The site on bacterial aspartate 1-decarboxylase posed a problem of mixed chemistry. Its strands, loops and helical stretch presented hydrophobic side chains among charged ones, and burying a charge without a partner is costly. A three-helix minibinder of 75 residues was varied against this surface. All structures were computed, and each effect reflects a prediction model's assessment of the interface, not a measurement.

Target sequence: MLRNFLRSKIHGAVVTEANTAYVGSLAIDEDLMDLAGIQENEVVHIANVSNGERLTTYAIRAPRGSRVICANGAAAHRVSVGDKIIIFVFGWYDEREAAQHHPALVFVDRENKATHRPLREDHAQTAEEIATAEELIFLS

Starting binder: DRARVRRASEIYERIMAMDSGENSERRIEALEILAIIIANYVEDLIAEGKYNKEAVALYDRVHDALVYYQRKAAQ

Structure prediction before any mutation:
Amino acid sequence: MLRNFLRSKIHGAVVTEANTAYVGSLAIDEDLMDLAGIQENEVVHIANVSNGERLTTYAIRAPRGSRVICANGAAAHRVSVGDKIIIFVFGWYDEREAAQHHPALVFVDRENKATHRPLREDHAQTAEEIATAEELIFLS
Amino acid sequence: DRARVRRASEIYERIMAMDSGENSERRIEALEILAIIIANYVEDLIAEGKYNKEAVALYDRVHDALVYYQRKAAQ
């Protein structure tokens, strides 16, 4: 049985362009696509942190190192240049794959440059902080 | 809810008050975890058609701090 799991996220990407006249897509700097494991024409989901909109579209490549995040077509109606967004993709995994799966989390600065991320999976040192933070969020 | 956001903000302040040195990697880990928790909360609200400006502002602060310390550690 296949189950749908988060495959990767790009946190805090800043929209650099919005073009309503083009075919619907999200152009993403190829360096960021590589880090997040996103291929051209994959379905990507967008949560717009700046305005509360969400949408689904297709990823296309922007030039490597350009730091471009450009919303085209219908996607351009849900964002403004300067908005902060979260870009995420899901994958379908069998139970064996899911047991080994670790989502890729890519953080970027305000210029869409990926930061170095040496630690993803070792939360044991902050387990008490995790439990406390999650409890506070869920117990409101 | 504003109580959740206030408590998350208090956690952020505790993280930022961590001593440097041995705790620098621990601070980065804690900021990463908090950023993920706040982002998931904001994403869940957006999925429900809701929006919490205070949560978004806190996410921005936590995210900027995380990026700052990640860059500093890479130097």

Every change was made in the binder and judged against the parent sequence, meaning the best design up to that round.

## Round 1

E29S+Y41L+Q70R was predicted to diminish binding. In the parent, Glu29 on helix 2 had grazed the target and Tyr41 had made no steady contact, while Gln70 on helix 3 had hydrogen-bonded to target Thr115. The variant could not be placed reliably, so no single change could be blamed.

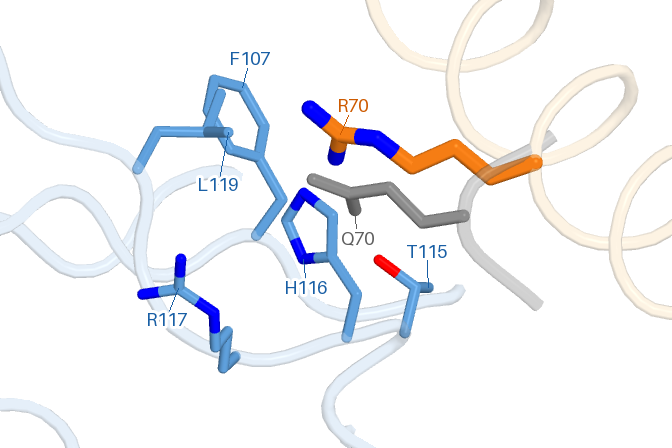
Q70R near target Phe107, Thr115, His116 and Arg117, with the old side chain gray, the new one orange and target residues blue. Here and below, any dashes link polar atoms that lie close in one sampled model; the text counts only contacts that most of the models share.

## Round 2

A30F made the binder far more likely to bind, by the model. Ala30 on helix 2 had hardly reached target Thr126, whereas Phe30 lay against Glu129 in the target helix. The larger ring probably filled space that a methyl group left empty. Elsewhere, binder His63 gained contact with target His11. This variant became the parent sequence.

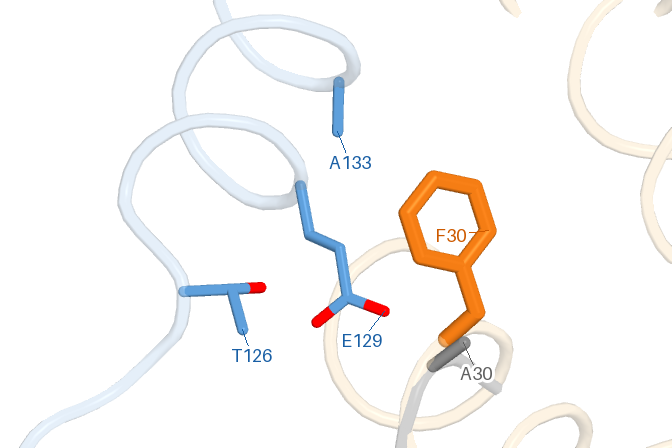
A30F with target Thr126, Glu129 and Ala133.

## Round 3

Q70R alone was predicted to diminish binding sharply. Arg70 kept the glutamine's hydrogen bond to target Thr115 and added one to the backbone of target Arg117. However, binder His63 lost contact with target His11, and binder Asp64 lost a salt bridge to target Lys84. Helix 3 may have sat less well in this background, and the change was dropped.

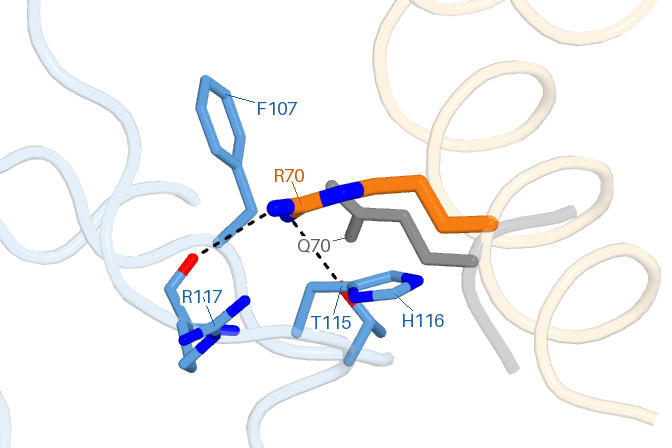
Q70R with target Phe107, Thr115, His116 and Arg117.

## Round 4

With A47D+H63N+Q70R, the modelled likelihood of binding fell steeply. Ala47 on helix 2 had only skirted target Arg54, but His63 on helix 3 had rested against target His11, Gly12 and Phe107 and hydrogen-bonded to the Val108 backbone. No dependable complex emerged, and Q70R had already been harmful alone.

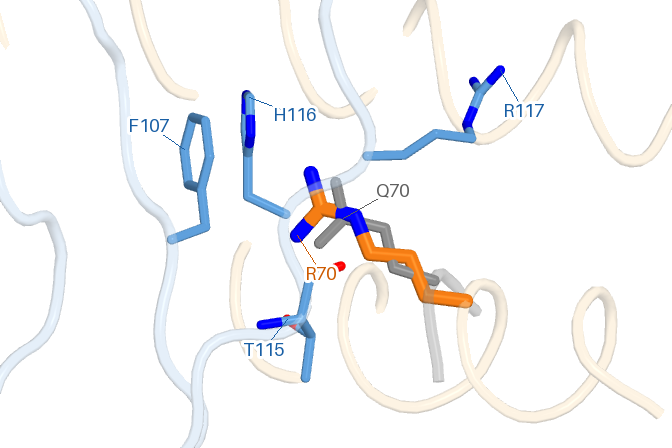
Q70R, overlaid on the parent's pose, near target Phe107, Thr115 and Arg117.

## Round 5

R26E+Y51W+Y59K left the binder much less likely to bind, by the model. Arg26 had formed a salt bridge with target Glu129, loop residue Tyr51 had hydrogen-bonded to the backbone of target Val49 and Ser50, and Tyr59 had covered target Val49. Charge reversal and loss of the tyrosine hydroxyls were plausible causes, but the variant's position was too uncertain to tell.

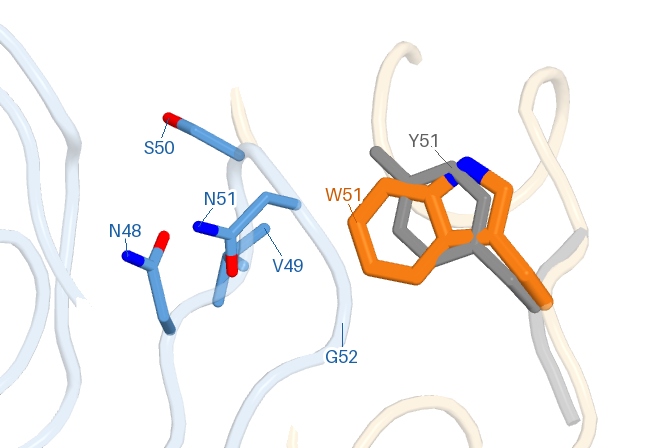
Y51W, overlaid on the parent's pose, beside target Val49, Ser50, Asn51 and Gly52.

## Round 6

V56A left predicted binding essentially unchanged. Alanine at this helix 3 position still touched target Val49, suggesting that valine's extra bulk was dispensable. The parent sequence was retained.

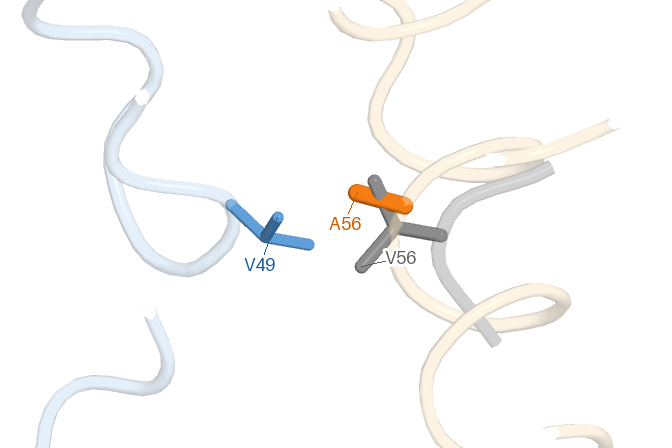
V56A with target Val49.

## Round 7

A large drop in predicted binding followed E32K+H63D+R71E. Glu32 on helix 2 had contacted target Leu119, His63 had lain against target Phe107, and Arg71 on helix 3 had paired with target Asp109. Glu71 would be expected to repel that aspartate, although the model found no reliable arrangement to confirm this.

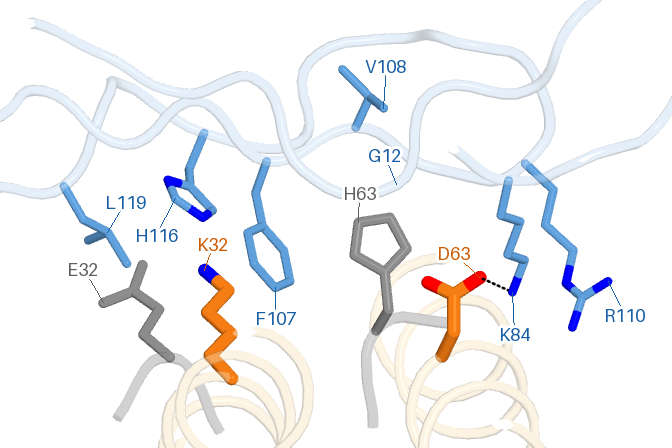
H63D and E32K with target Gly12, Phe107, Val108 and Leu119.

## Round 8

A47E+V56S+V67K+R71H was predicted to diminish binding greatly. Besides altering the contacts with target Arg54 and Val49, it put a charge where Val67 on helix 3 had fitted against target Asp109 and Thr115, and removed the arginine paired with Asp109. The complex was unresolved, leaving the cause open.

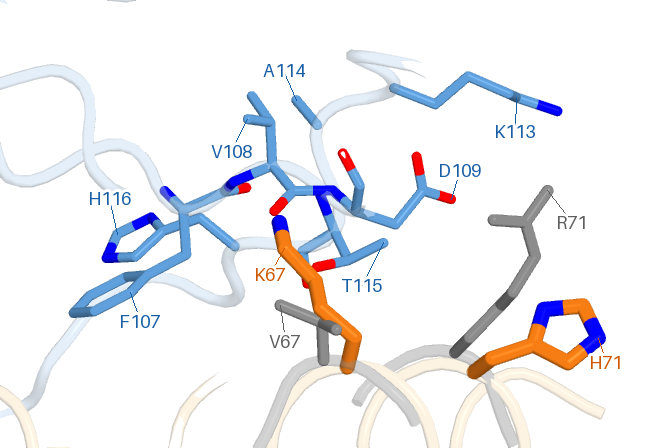
V67K and R71H, overlaid on the parent's pose, near target Asp109, Lys113 and Thr115.

## Round 9

I33Q+D60E+Q70R+R71K was predicted to boost binding. Ile33 on helix 2 had brushed target Ala133, while Gln33 reached Leu136. Glu60 on helix 3 gave up the aspartate's salt bridge to target Lys84. Arg70 lay along target Thr115, His116 and Arg117, hydrogen-bonding to both the side chain and backbone of Thr115. Lys71 preserved the salt bridge to target Asp109 without the arginine's close approach to the like charge of target Lys113.

Since Q70R had been harmful alone, its effect apparently depended on the accompanying changes. None could be credited individually, and all four entered the parent sequence.

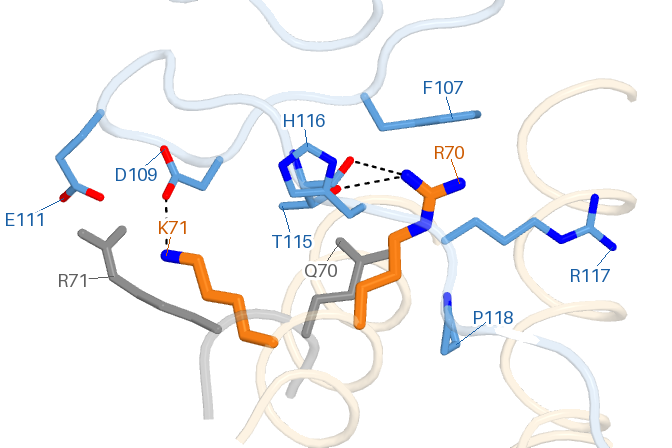
Q70R and R71K with target Asp109, Thr115, His116 and Arg117.

## Round 10

After I36N, the binder was about as likely to bind as before, by the model. Asn36 on helix 2 kept the isoleucine's contact with target Leu105 and added hydrogen bonds to target Lys9 and His11. These may only have repaid the cost of burying an amide. The change was not adopted in this round.

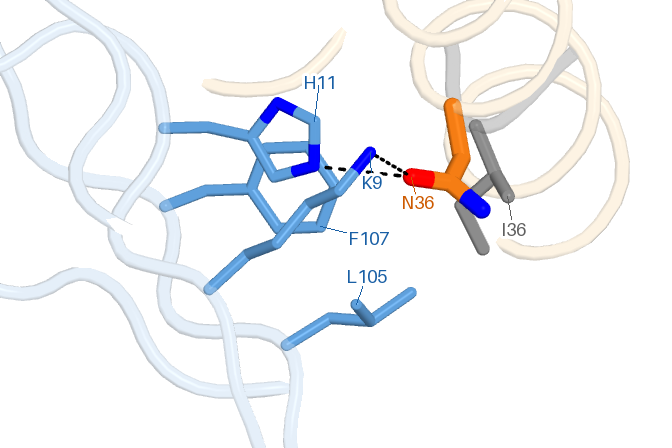
I36N with target Lys9, His11, Leu105 and Phe107.

## Round 11

H63N on its own was predicted to diminish binding severely. His63 had sat against target His11 and Phe107 while hydrogen-bonding to the Val108 backbone, and with asparagine the binder could not be placed with confidence. The imidazole probably offered a combination of flat surface and hydrogen bonding that a small amide could not.

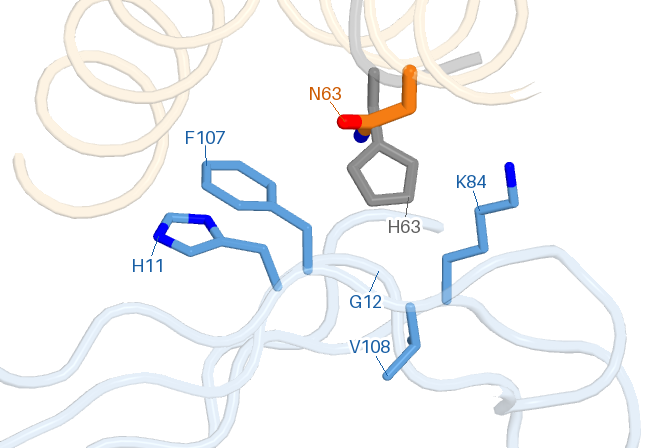
H63N with target His11, Gly12, Phe107 and Val108.

## Round 12

I36N+N40D+E43I, all on helix 2, made the binder more likely to bind, by the model. Asn36 again hydrogen-bonded to target Lys9 and His11. Asp40 turned the asparagine's hydrogen bond with Lys9 into a salt bridge. Ile43 gave up the glutamate's salt bridge to that lysine but extended its contact from target Ile86 to Phe88.

The charge partner for Lys9 had thus moved by one helical turn, leaving a hydrophobic residue facing a hydrophobic patch. Because I36N had been neutral alone, the gain probably required one or both of the other changes. All three were carried forward.

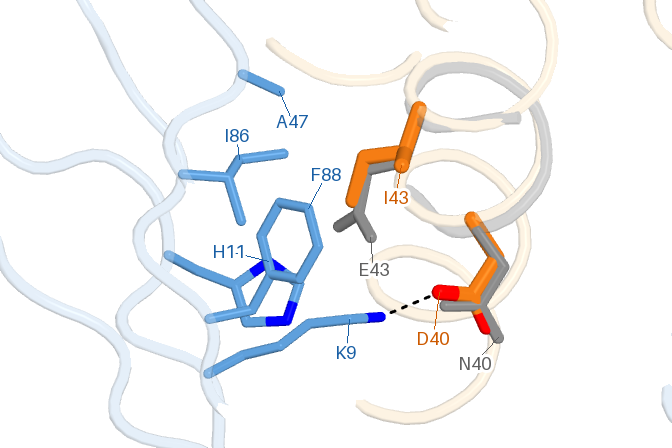
E43I and N40D with target Lys9, Ile86 and Phe88.

## Round 13

L34A+A47D+H63N was predicted to diminish binding markedly. Ala34 on helix 2 still met target Leu136, and Asp47 formed a salt bridge with target Arg54 in place of a backbone hydrogen bond. Asn63, however, made only glancing contact and lost the bond to target Val108. The new ion pair did not rescue a set containing the previously harmful H63N.

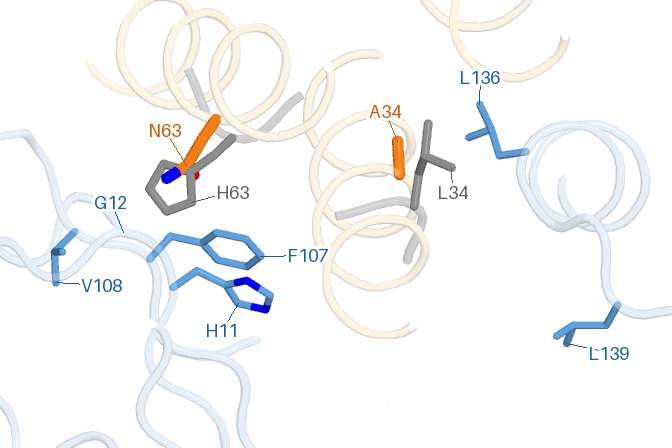
H63N and L34A with target His11, Phe107, Val108 and Leu136.

## Round 14

H63N, applied alone to the current parent, made binding far less likely, by the model. Asn63 scarcely reached target Gly12 and Phe107, and the histidine's contacts with target His11 and the Val108 backbone disappeared. This supported the inference that both the ring and its hydrogen bond mattered.

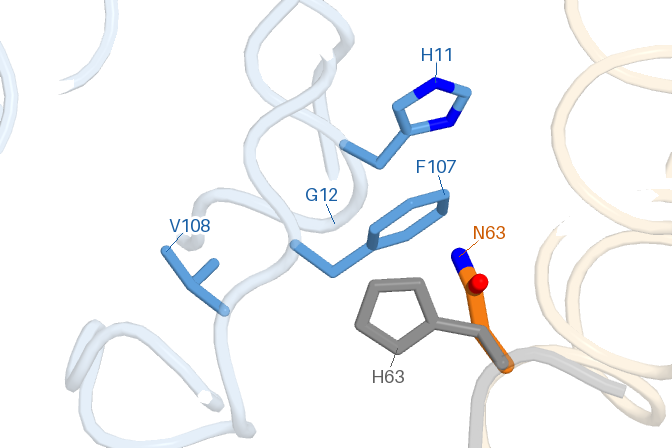
H63N with target His11, Gly12, Phe107 and Val108.

## Round 15

F30H+E32Q+D40Q+Y51I produced a steep fall in predicted binding. His30 lost the phenylalanine's contact with target Ala133. Gln32 and Gln40, being neutral, could not keep the salt bridges to target Arg117 and Lys9, although Gln40 still hydrogen-bonded to the lysine. Ile51 lacked the tyrosine's hydrogen bonds to the target loop. Any of these losses could have contributed.

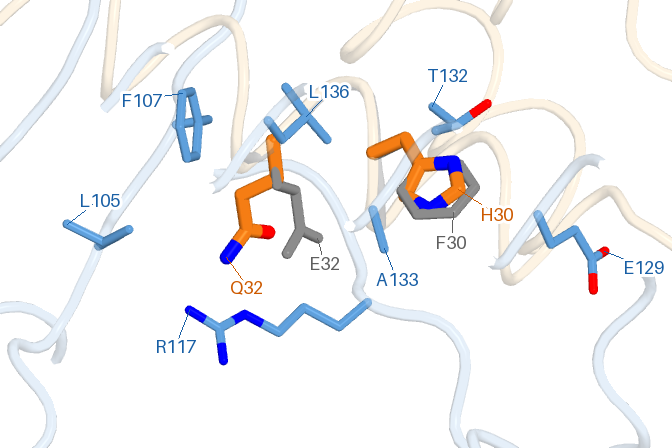
F30H and E32Q with target Phe107, Arg117, Glu129, Ala133 and Leu136.

## Round 16

The binder carrying D40E+Y51R+H63V was much less likely to bind, by the model. The changes lengthened the acid paired with target Lys9 and removed the rings that had met target Asn51 and Phe107. Valine also could not supply the histidine's side-chain hydrogen bonding, but no trustworthy complex was available to separate the effects.

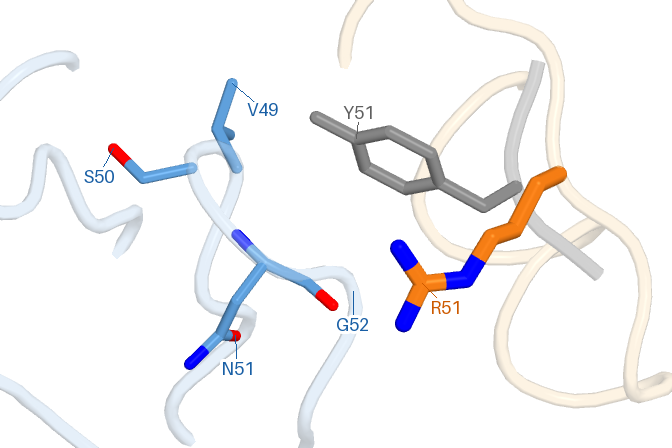
Y51R, overlaid on the parent's pose, beside target Val49, Ser50, Asn51 and Gly52.

## Round 17

L34A alone was predicted to diminish binding substantially. Leu34 had pressed against target Leu136, which alanine now only grazed, and binder Arg7 and Met18 lost contacts with the same target helix. The leucine probably helped seat the binder on that helix, so the change may also have contributed in round 13.

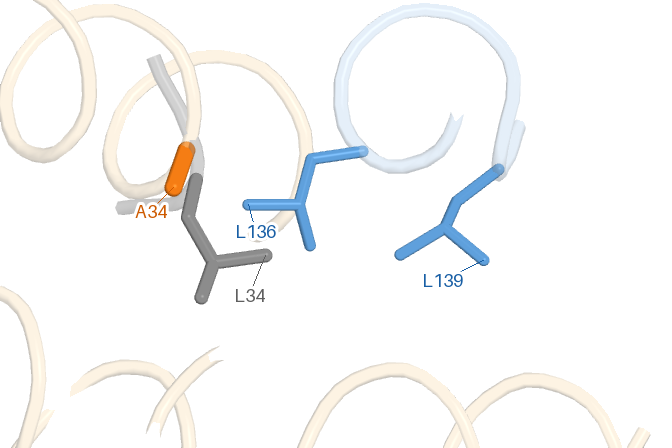
L34A with target Leu136 and Leu139.

## Round 18

R27I was predicted to diminish binding. Neither residue at this helix 2 position touched the target steadily, and only the contact of binder Ala35 with target Phe107 was lost. The contacts did not readily explain the result.

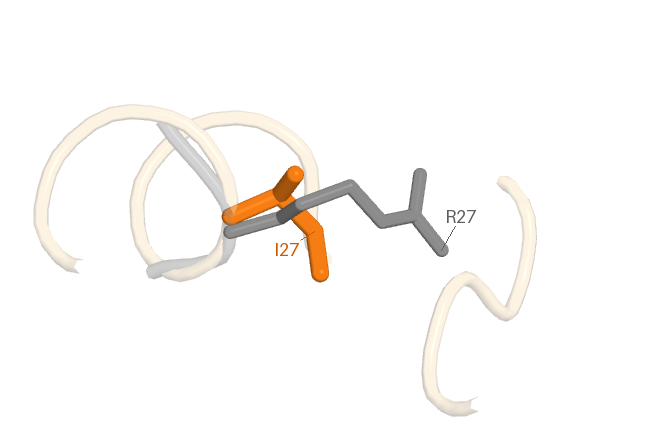
R27I, with no target residue close enough to be drawn.

## Round 19

With R4Y+F30Y+E32D+Y51M, binding became far less likely, by the model. Arg4 on helix 1 had hydrogen-bonded to the backbone of target Leu139, Phe30 had lain along the target helix, Glu32 had paired with target Arg117, and Tyr51 had held the target loop. Although F30Y and E32D were chemically conservative, the variant had no well-defined placement, and the cause remained unassigned.

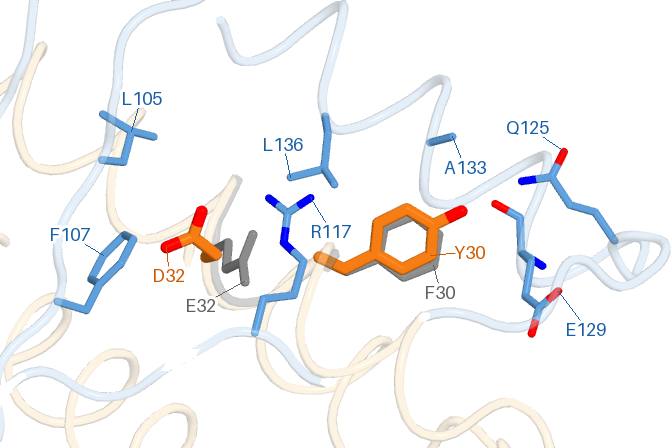
F30Y and E32D, overlaid on the parent's pose, near target Phe107, Arg117, Ala133 and Leu136.

## The resulting design

The best design was that of round 12, carrying A30F+I33Q+I36N+N40D+E43I+D60E+Q70R+R71K. Its interface was modelled with confidence, and it was predicted to be far more likely to bind than the starting binder.

Final binder: DRARVRRASEIYERIMAMDSGENSERRIEFLEQLANIIADYVIDLIAEGKYNKEAVALYERVHDALVYYRKKAAQ

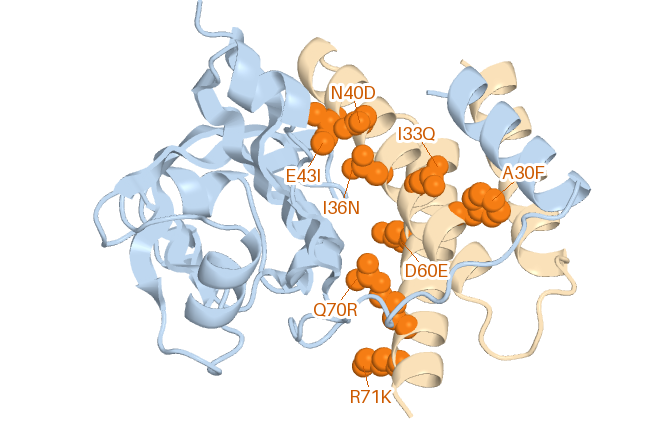
The final complex, with the target pale blue, the binder pale orange and side chains that differ from the start as orange spheres.

## What the target wants

The predictions favored large hydrophobic side chains against the target helix, with binder Phe30 spanning Glu129 to Leu136 and binder Leu34 on Leu136. They also favored histidine at binder position 63, beside target His11, Phe107 and the Val108 backbone. Single changes supported all three positions.

Evidence from combined changes favored an acid at binder position 40 for target Lys9, a hydrophobic residue at 43 for target Ile86 and Phe88, and a positive charge at 71 for target Asp109. Binder Tyr51 and Glu32 appeared worth keeping for the target's Val49–Gly52 loop and Arg117, though neither was tested alone. Binder positions 36 and 56 tolerated asparagine and alanine, respectively.

The predictions argued against replacing binder His63, shrinking Leu34, putting isoleucine at 27, or introducing Arg70 by itself. An added hydrogen bond or salt bridge was not enough to favor a design when established contacts were lost elsewhere.